Engineer: What surface does this minibinder cover on its target, a cupin type-2 domain-containing protein?

The target: MLSKEKKSKKGHVVNIEKATIENNYFRKVLYTAENIQLVLMSLKPGEDIGEEIHQLDQFFRIESGEGKAILNGTSHKIGDGFSIIVPAGTRHNLINTSSHEPLKIYTLYAPPNHLDGTIHKTKAEAEKDEEHFDGETTE

The 87-residue starting binder: GPELTDEQVESLQRRAAGMPAAEARKVLAGLSDYDLDRVNKAAKRALQAVEDQGGADPELQRKLENLLDLIHEQIAKMWEAQERNEQ

Here is the predicted structure of the unmutated complex.
């Protein structure tokens, strides 16, 4: 009975570099699976994500721009093509240090952190929104 | 329109560096966000290569620096347009 009711999942296949470069929202959730969530971010010149600690692992990829990642107080210069792994329990922030260009990022939360379908057009919107992942996946 | 090929991106970067600023602005304004980013990266790579040669081609260095200024100007215009649409 359960196997008859289960539909096969389509998954998510995208040109992630293009999607990341073209995103202008502070945060946009693209796809939420049980164990991983793909999210786009864009930081205006001088903007930061904000200092956070998660009880999950997080991967970041920088597709364009220049900035700084601070992990447990240690600063790392970042730019085009860099990856950052933030293990669970690590205090961290990412900062766009350019005065000219946005910092274009995609990130993976493991497990998911945000409600599926969340869009925050600006950092101010993100700071006001108290949403958290509720167990609902994209498919 | 269709995305530029890698060869077209490199060719456009070279041509734009040799254009008068007004003409270069028009070319850059016609690019998608993605292709503009690719041209920006190509220009940065070209400038780095010239700098690695110890200033052997100061005219090319100046042209690439001017092109990067125009690219950053275009990126700022696109960002400002996005902010106006969000208001």
């Amino acid at each position: 009975m359960l196997s008859k009711e289960k539909k096969s999942k389509k998954g998510h296949v995208v040109n992630i570099e293009k999607a990341t470069i073209e995103n202008n929202y502070f945060r946009k959730v693209l796809y939420t699976a049980e164990n991983i969530q793909l999210v786009l971010m864009s930081l205006k010149p001088g903007e930061d994500i904000g200092e956070e600690i998660h009880q999950l692992d997080q991967f970041f990829r920088i597709e364009s721009g220049e900035g700084k990642a601070i992990l447990n107080g240690t600063s790392h210069k970042i730019g085009d093509g860099f990856s950052i792994i933030v293990p669970a329990g690590t205090r961290h922030n990412l900062i766009n240090t350019s005065s000219h260009e946005p910092l274009k990022i995609y990130t993976l939360y493991a497990p998911p952190n945000h409600l599926d379908g969340t869009i925050h057009k600006t950092k101010a919107e993100a700071e006001k929104d108290e949403e958290h992942f509720d167990g609902e996946t994209t498919e | 329109g269709p995305e530029l090929t890698d060869e077209q991106v490199e060719s456009l970067q070279r041509r734009a560096a040799g254009m008068p600023a007004a003409e270069a602005r028009k070319v850059l304004a016609g690019l998608s966000d993605y292709d503009l980013d690719r041209v920006n990266k190509a220009a940065k790579r070209a400038l780095q290569a010239v700098e690695d040669q110890g200033g052997a081609d100061p005219e090319l260095q100046r042209k690439l620096e001017n092109l990067l200024d125009l690219i950053h100007e275009q990126i700022a215009k696109m960002w400002e347009a996005q902010e106006r649409n969000e208001q």

Analyst: It covers a largely polar patch, running from a target helix bearing E17, K18 and I21, across a strand at E63 and S64, to loops carrying N24, K44 and E101. Binder helices 3 and 4 supply most contacts. All structures and outcomes here are computed, not measured. Each round is compared with the template, the best design so far.

Engineer: How does Y34W in helix 3 fare?

Analyst: It ranks lower. The tyrosine rests against target E17, K18 and I21, while the tryptophan variant has no reliable placement. The larger ring may fit poorly against that helix.

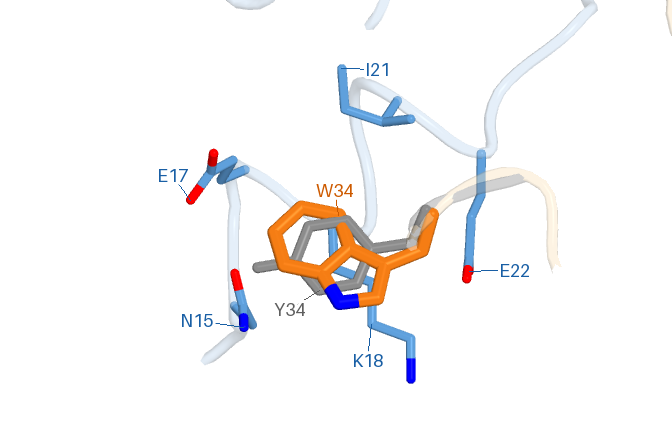
Y34W is overlaid on the template's pose near target E17, K18 and I21, with the old side chain gray, the new orange and target residues blue. These views use one predicted model apiece and draw its polar contacts as dashes; the description keeps to bonds found in a majority of the models.

Engineer: And its neighbor, D33Q?

Analyst: That brings a large predicted gain and enters the template. Aspartate only grazes the target, whereas glutamine hydrogen-bonds to target N24 and the I21 backbone and lies against E22. Its extra length and amide donor probably make this possible. Other hydrogen bonds appear too, though binder K41 loses its salt bridge to target E17.

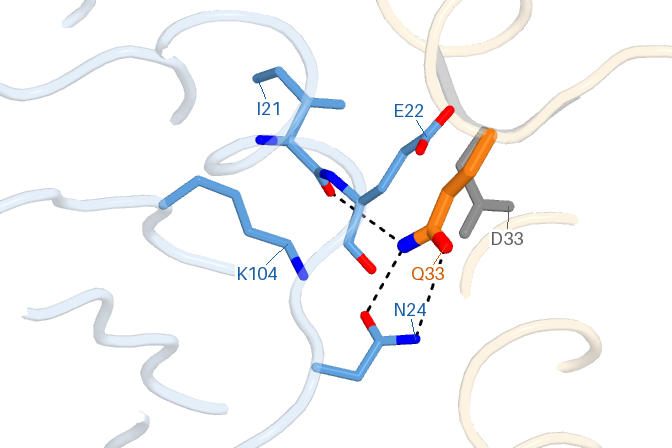
D33Q is shown with target I21, E22 and N24.

Engineer: What about K41Y, also in helix 3?

Analyst: Computed binding drops sharply. Lysine hydrogen-bonds to the target's E63 backbone and leans on S64. With tyrosine the binding position is uncertain, perhaps because a rigid ring cannot mimic that flexible reach.

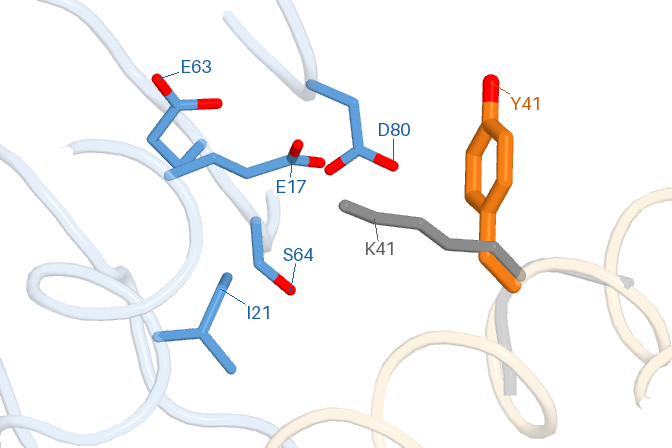
K41Y is overlaid on the template's pose near target E63 and S64.

Engineer: What does E86Y do in the binder's tail?

Analyst: The ranking holds about level, so the template stays. Tyrosine trades a hydrogen bond to target Y25 for one to the N24 backbone and still touches Y25 and K121, apparently an even exchange.

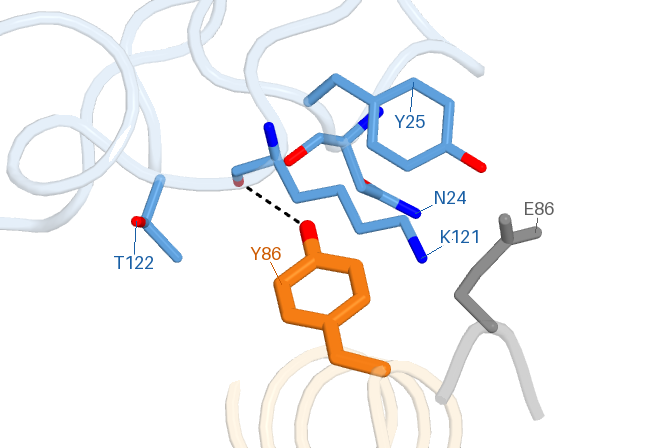
E86Y is shown with target N24, Y25, K121 and T122.

Engineer: And Q82F in helix 4?

Analyst: The calculation strongly favors it, and it is carried forward. Glutamine's hydrogen bond to target N24 goes, but phenylalanine lies against both N24 and Y25. Covering that loop with a ring seems worth more than the polar bond.

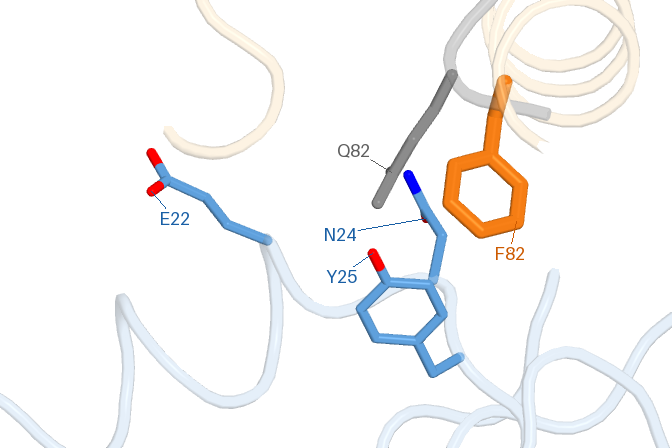
Q82F is shown with target N24 and Y25.

Engineer: How about H72S, earlier in that helix?

Analyst: It is expected to hurt badly. Histidine sits against target H100 and E101 and hydrogen-bonds to the latter. Serine hardly reaches E101, so it is probably too short.

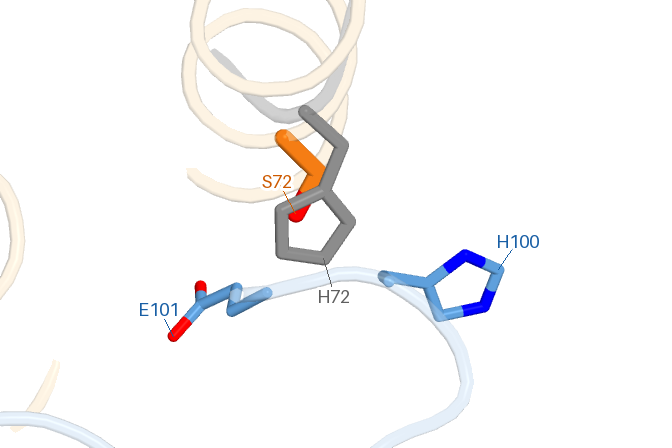
H72S is shown with target H100 and E101.

Engineer: What comes of E3D+W79R+N85G?

Analyst: Computed binding goes up, and all three join the template. In the binder's opening loop, D3 keeps the salt bridge to target K18. Position 79 in helix 4 shifts from target N24 and K44 to P45. In the tail, G85 skims target K121, which binder F82 now engages as E86 lets go. No single edit can take the credit.

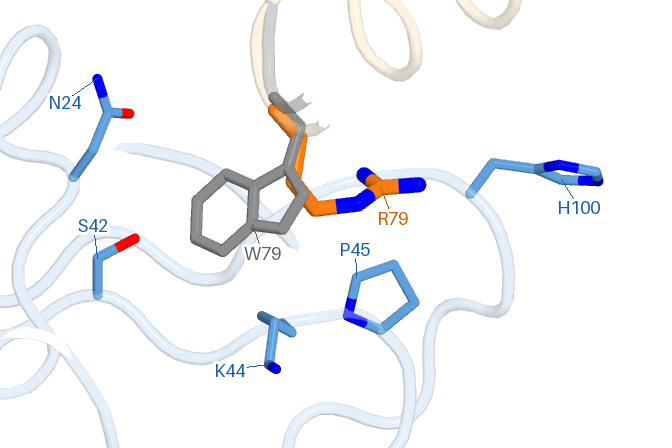
W79R is shown with target N24, K44 and P45.

Engineer: What happens with F82S?

Analyst: A predicted loss. Phenylalanine spans target N24, Y25 and K121, with a backbone hydrogen bond to K121. The small serine retains only N24, suggesting that broad coverage matters.

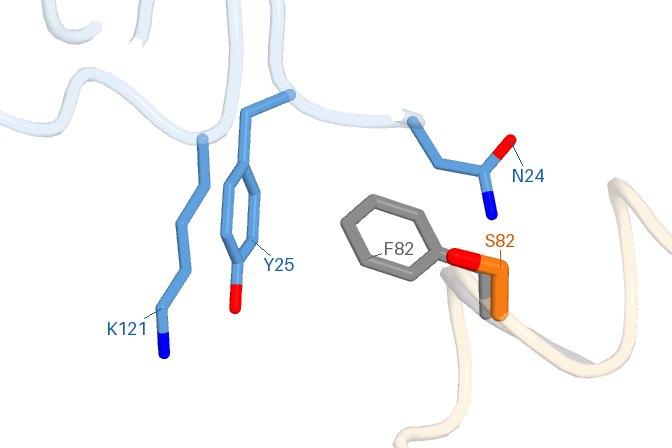
F82S is shown with target N24, Y25 and K121.

Engineer: And K41E?

Analyst: It ranks far lower, with no dependable bound arrangement. Glutamate cannot donate lysine's hydrogen bond to the target's E63 backbone, and nearby acidic groups may repel it.

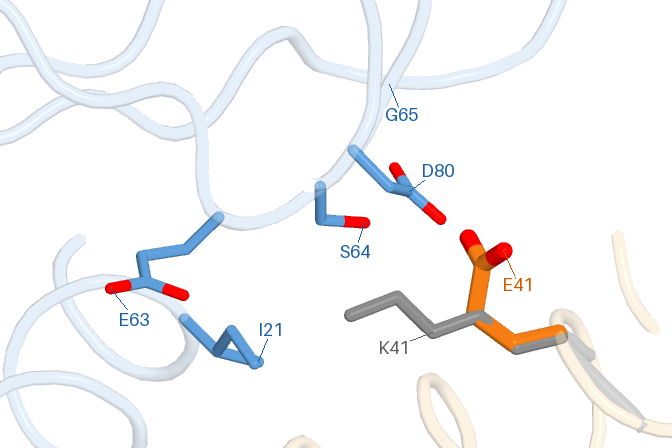
K41E is overlaid on the template's pose near target E63, S64 and D80.

Engineer: How does K41N+F82L+Q87R compare?

Analyst: It is heavily disfavored by the calculation. Binder N41 bonds to target D80 and leaves E63 and S64, binder L82 keeps only target N24, and the terminal arginine drops glutamine's hydrogen bond to that same residue. Any of these could contribute.

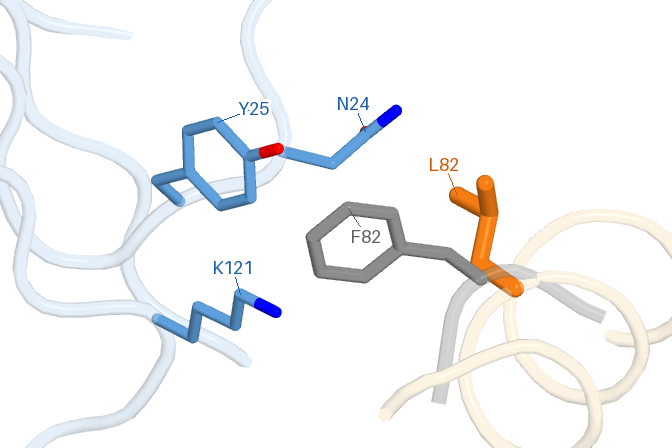
F82L is shown with target N24, Y25 and K121.

Engineer: What about V9I+Q13M+R79M?

Analyst: Computed binding is essentially unchanged, and the edits are not kept. Positions 9 and 13 in helix 1 make no lasting target contact before or after. Methionine at 79 keeps target P45 and adds P102, so arginine's charge looks dispensable.

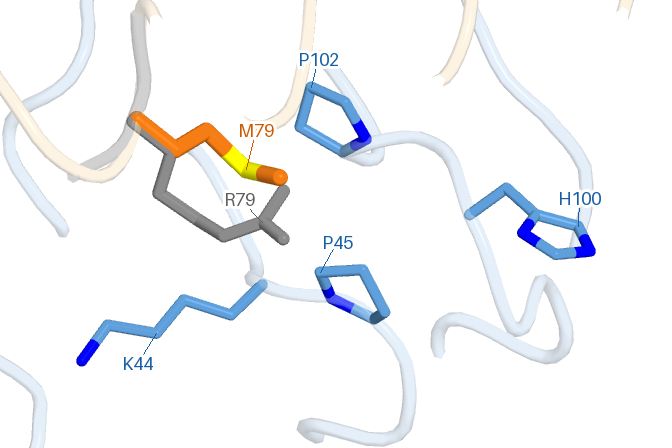
R79M is shown with target P45 and P102.

Engineer: And Y34Q+K44E+F82Y?

Analyst: This round gives a large predicted loss, and the binder cannot be placed with confidence. In the template, Y34 hydrogen-bonds to target E17, and K44 in helix 3 pairs with target E101. Removing the ring or reversing the charge could be responsible, and the added hydroxyl at 82 cannot be judged separately.

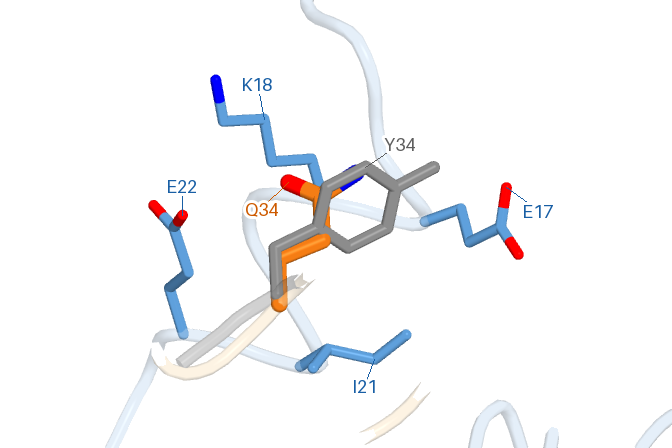
Y34Q is overlaid on the template's pose near target E17, K18, I21 and E22.

Engineer: Where does E86D land?

Analyst: About even with the template, which stays. This tail position now has no steady hold on the target with either acid.

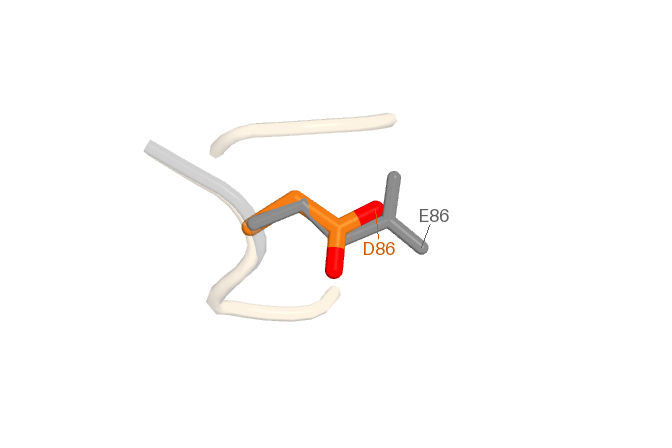
E86D is shown with no target residue close enough to draw.

Engineer: And F82I?

Analyst: Computed binding goes down. Like serine, isoleucine touches target N24 but loses Y25 and K121. Being hydrophobic appears insufficient without the ring's reach and flat face.

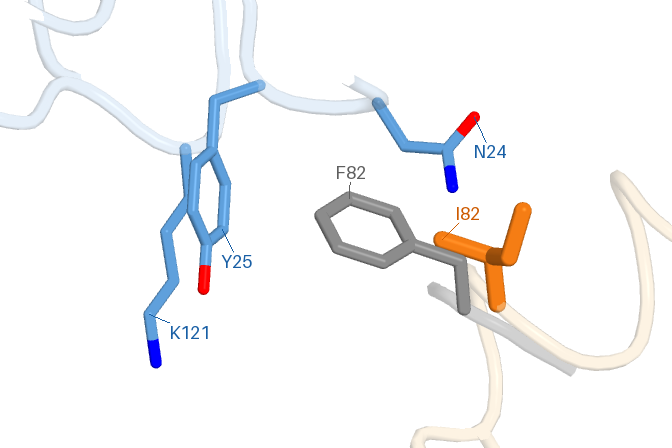
F82I is shown with target N24, Y25 and K121.

Engineer: What does A16I+E51R+N66R do?

Analyst: It makes little predicted difference and is left out. These positions, in helices 1, 3 and 4 respectively, stay off the interface with old and new side chains alike.

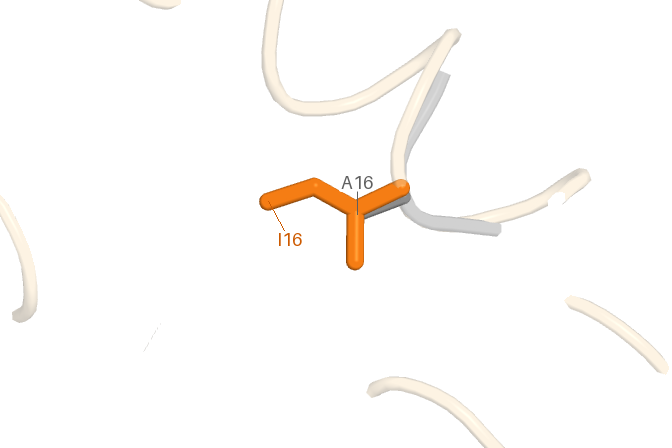
A16I is shown with no target residue within drawing range.

Engineer: How about D37N+K41M+E83L?

Analyst: The set is expected to hurt greatly. In helix 3, N37 preserves aspartate's contacts with target I21 and S64. Methionine at 41, however, loses the bond to the target's E63 backbone, and leucine at 83 in helix 4 gives up a salt bridge to target K44. These polar losses are plausible causes, but neither is isolated.

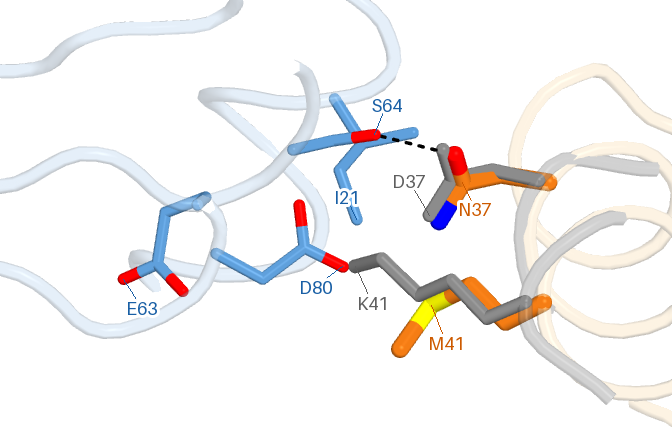
K41M and D37N are shown with target I21, E63, S64 and D80.

Engineer: And Q33K+D37F+G85N?

Analyst: That ranks lower. Binder K33 still bonds to target N24, but loses the I21 backbone and brings positive charge near target K104. Binder F37 exchanges a hydrogen bond to target S64 for packing against P102 and K104, while asparagine at 85 holds nothing. Repulsion and lost bonds may outweigh the added contacts.

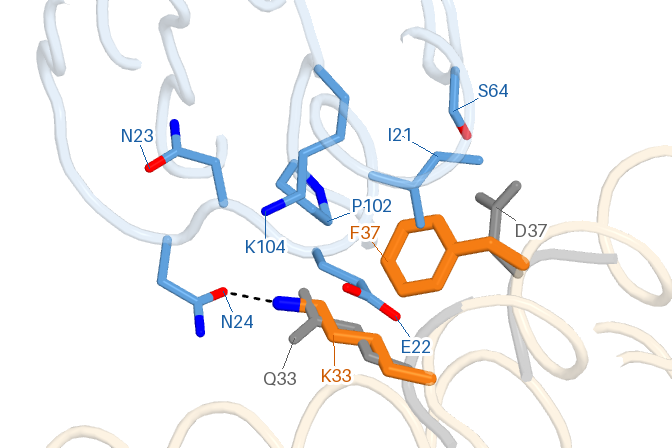
Q33K and D37F are shown with target I21, N24, S64, P102 and K104.

Engineer: What follows from N40R+H72Q+Q87Y?

Analyst: The calculation disfavors it. Binder N40 in helix 3 and H72 both hydrogen-bond to target E101, and neither replacement does. Arginine turns to target S64 and D80, glutamine keeps only H100, and tyrosine at 87 loses the bond to target N24. Releasing E101 may be part of the cost.

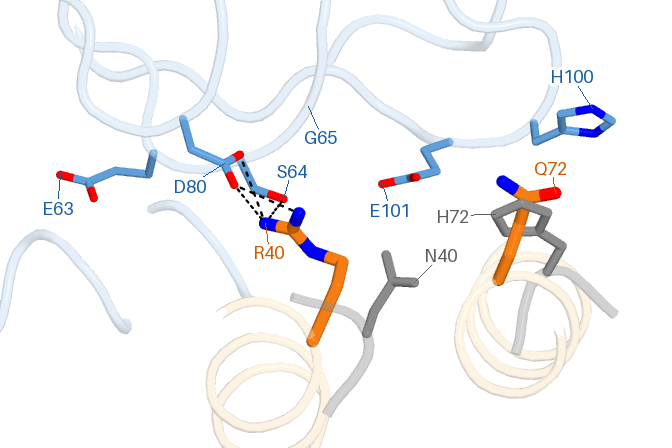
N40R and H72Q are shown with target S64, D80, H100 and E101.

Engineer: And D3A+K44G+E83D?

Analyst: Computed binding falls steeply. The three positions lose their salt bridges to target K18, E101 and K44 respectively, although D83 gains a backbone hydrogen bond to target K121. Glycine may also loosen helix 3, and each edit's share is unknown.

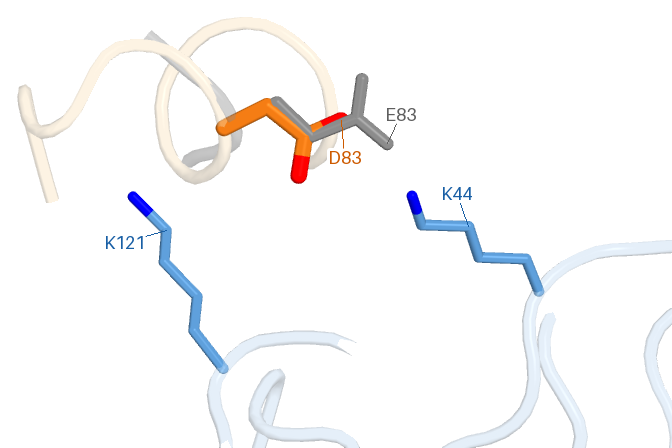
E83D is shown with target K44 and K121.

Engineer: Which design ranks highest overall?

Analyst: The template carrying E3D+D33Q+W79R+Q82F+N85G. It ranks far above the start, with a confidently predicted interface.

Its sequence: GPDLTDEQVESLQRRAAGMPAAEARKVLAGLSQYDLDRVNKAAKRALQAVEDQGGADPELQRKLENLLDLIHEQIAKMREAFERGEQ

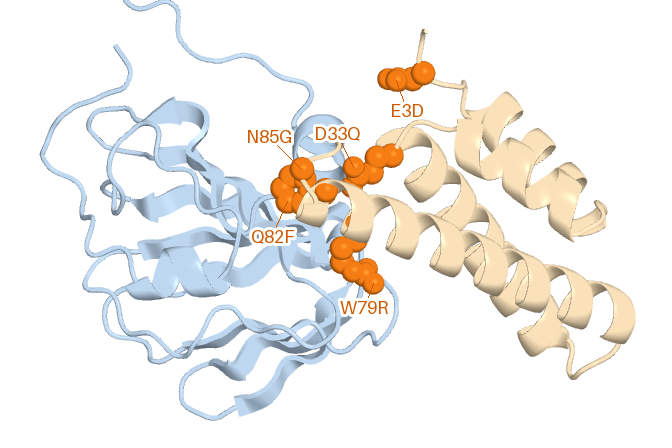
The whole final complex is shown with the target pale blue, the binder pale orange and side chains that differ from the start as orange spheres.

Engineer: So what does this target want from a binder?

Analyst: The predictions favor well-placed hydrogen bonds supported by aromatic packing. The clearest preferences are glutamine at binder position 33 to reach target I21 and N24, and phenylalanine at 82 to cover target N24, Y25 and K121. Single edits also support keeping tyrosine at 34 against the target helix, lysine at 41 for the target's E63 backbone, and histidine at 72 for target H100 and E101.

Combined edits suggest, less firmly, keeping binder N40 and K44 on target E101, a small polar residue at 37 for target S64, and acids at 3 and 83 facing target K18 and K44. Position 79 accepts arginine or methionine, while the edits at 86 and away from the interface matter little. The predictions argue against tryptophan at 34, replacing lysine at 41, a short side chain at 72, small or aliphatic residues at 82 and, more tentatively, like charges facing each other across the interface.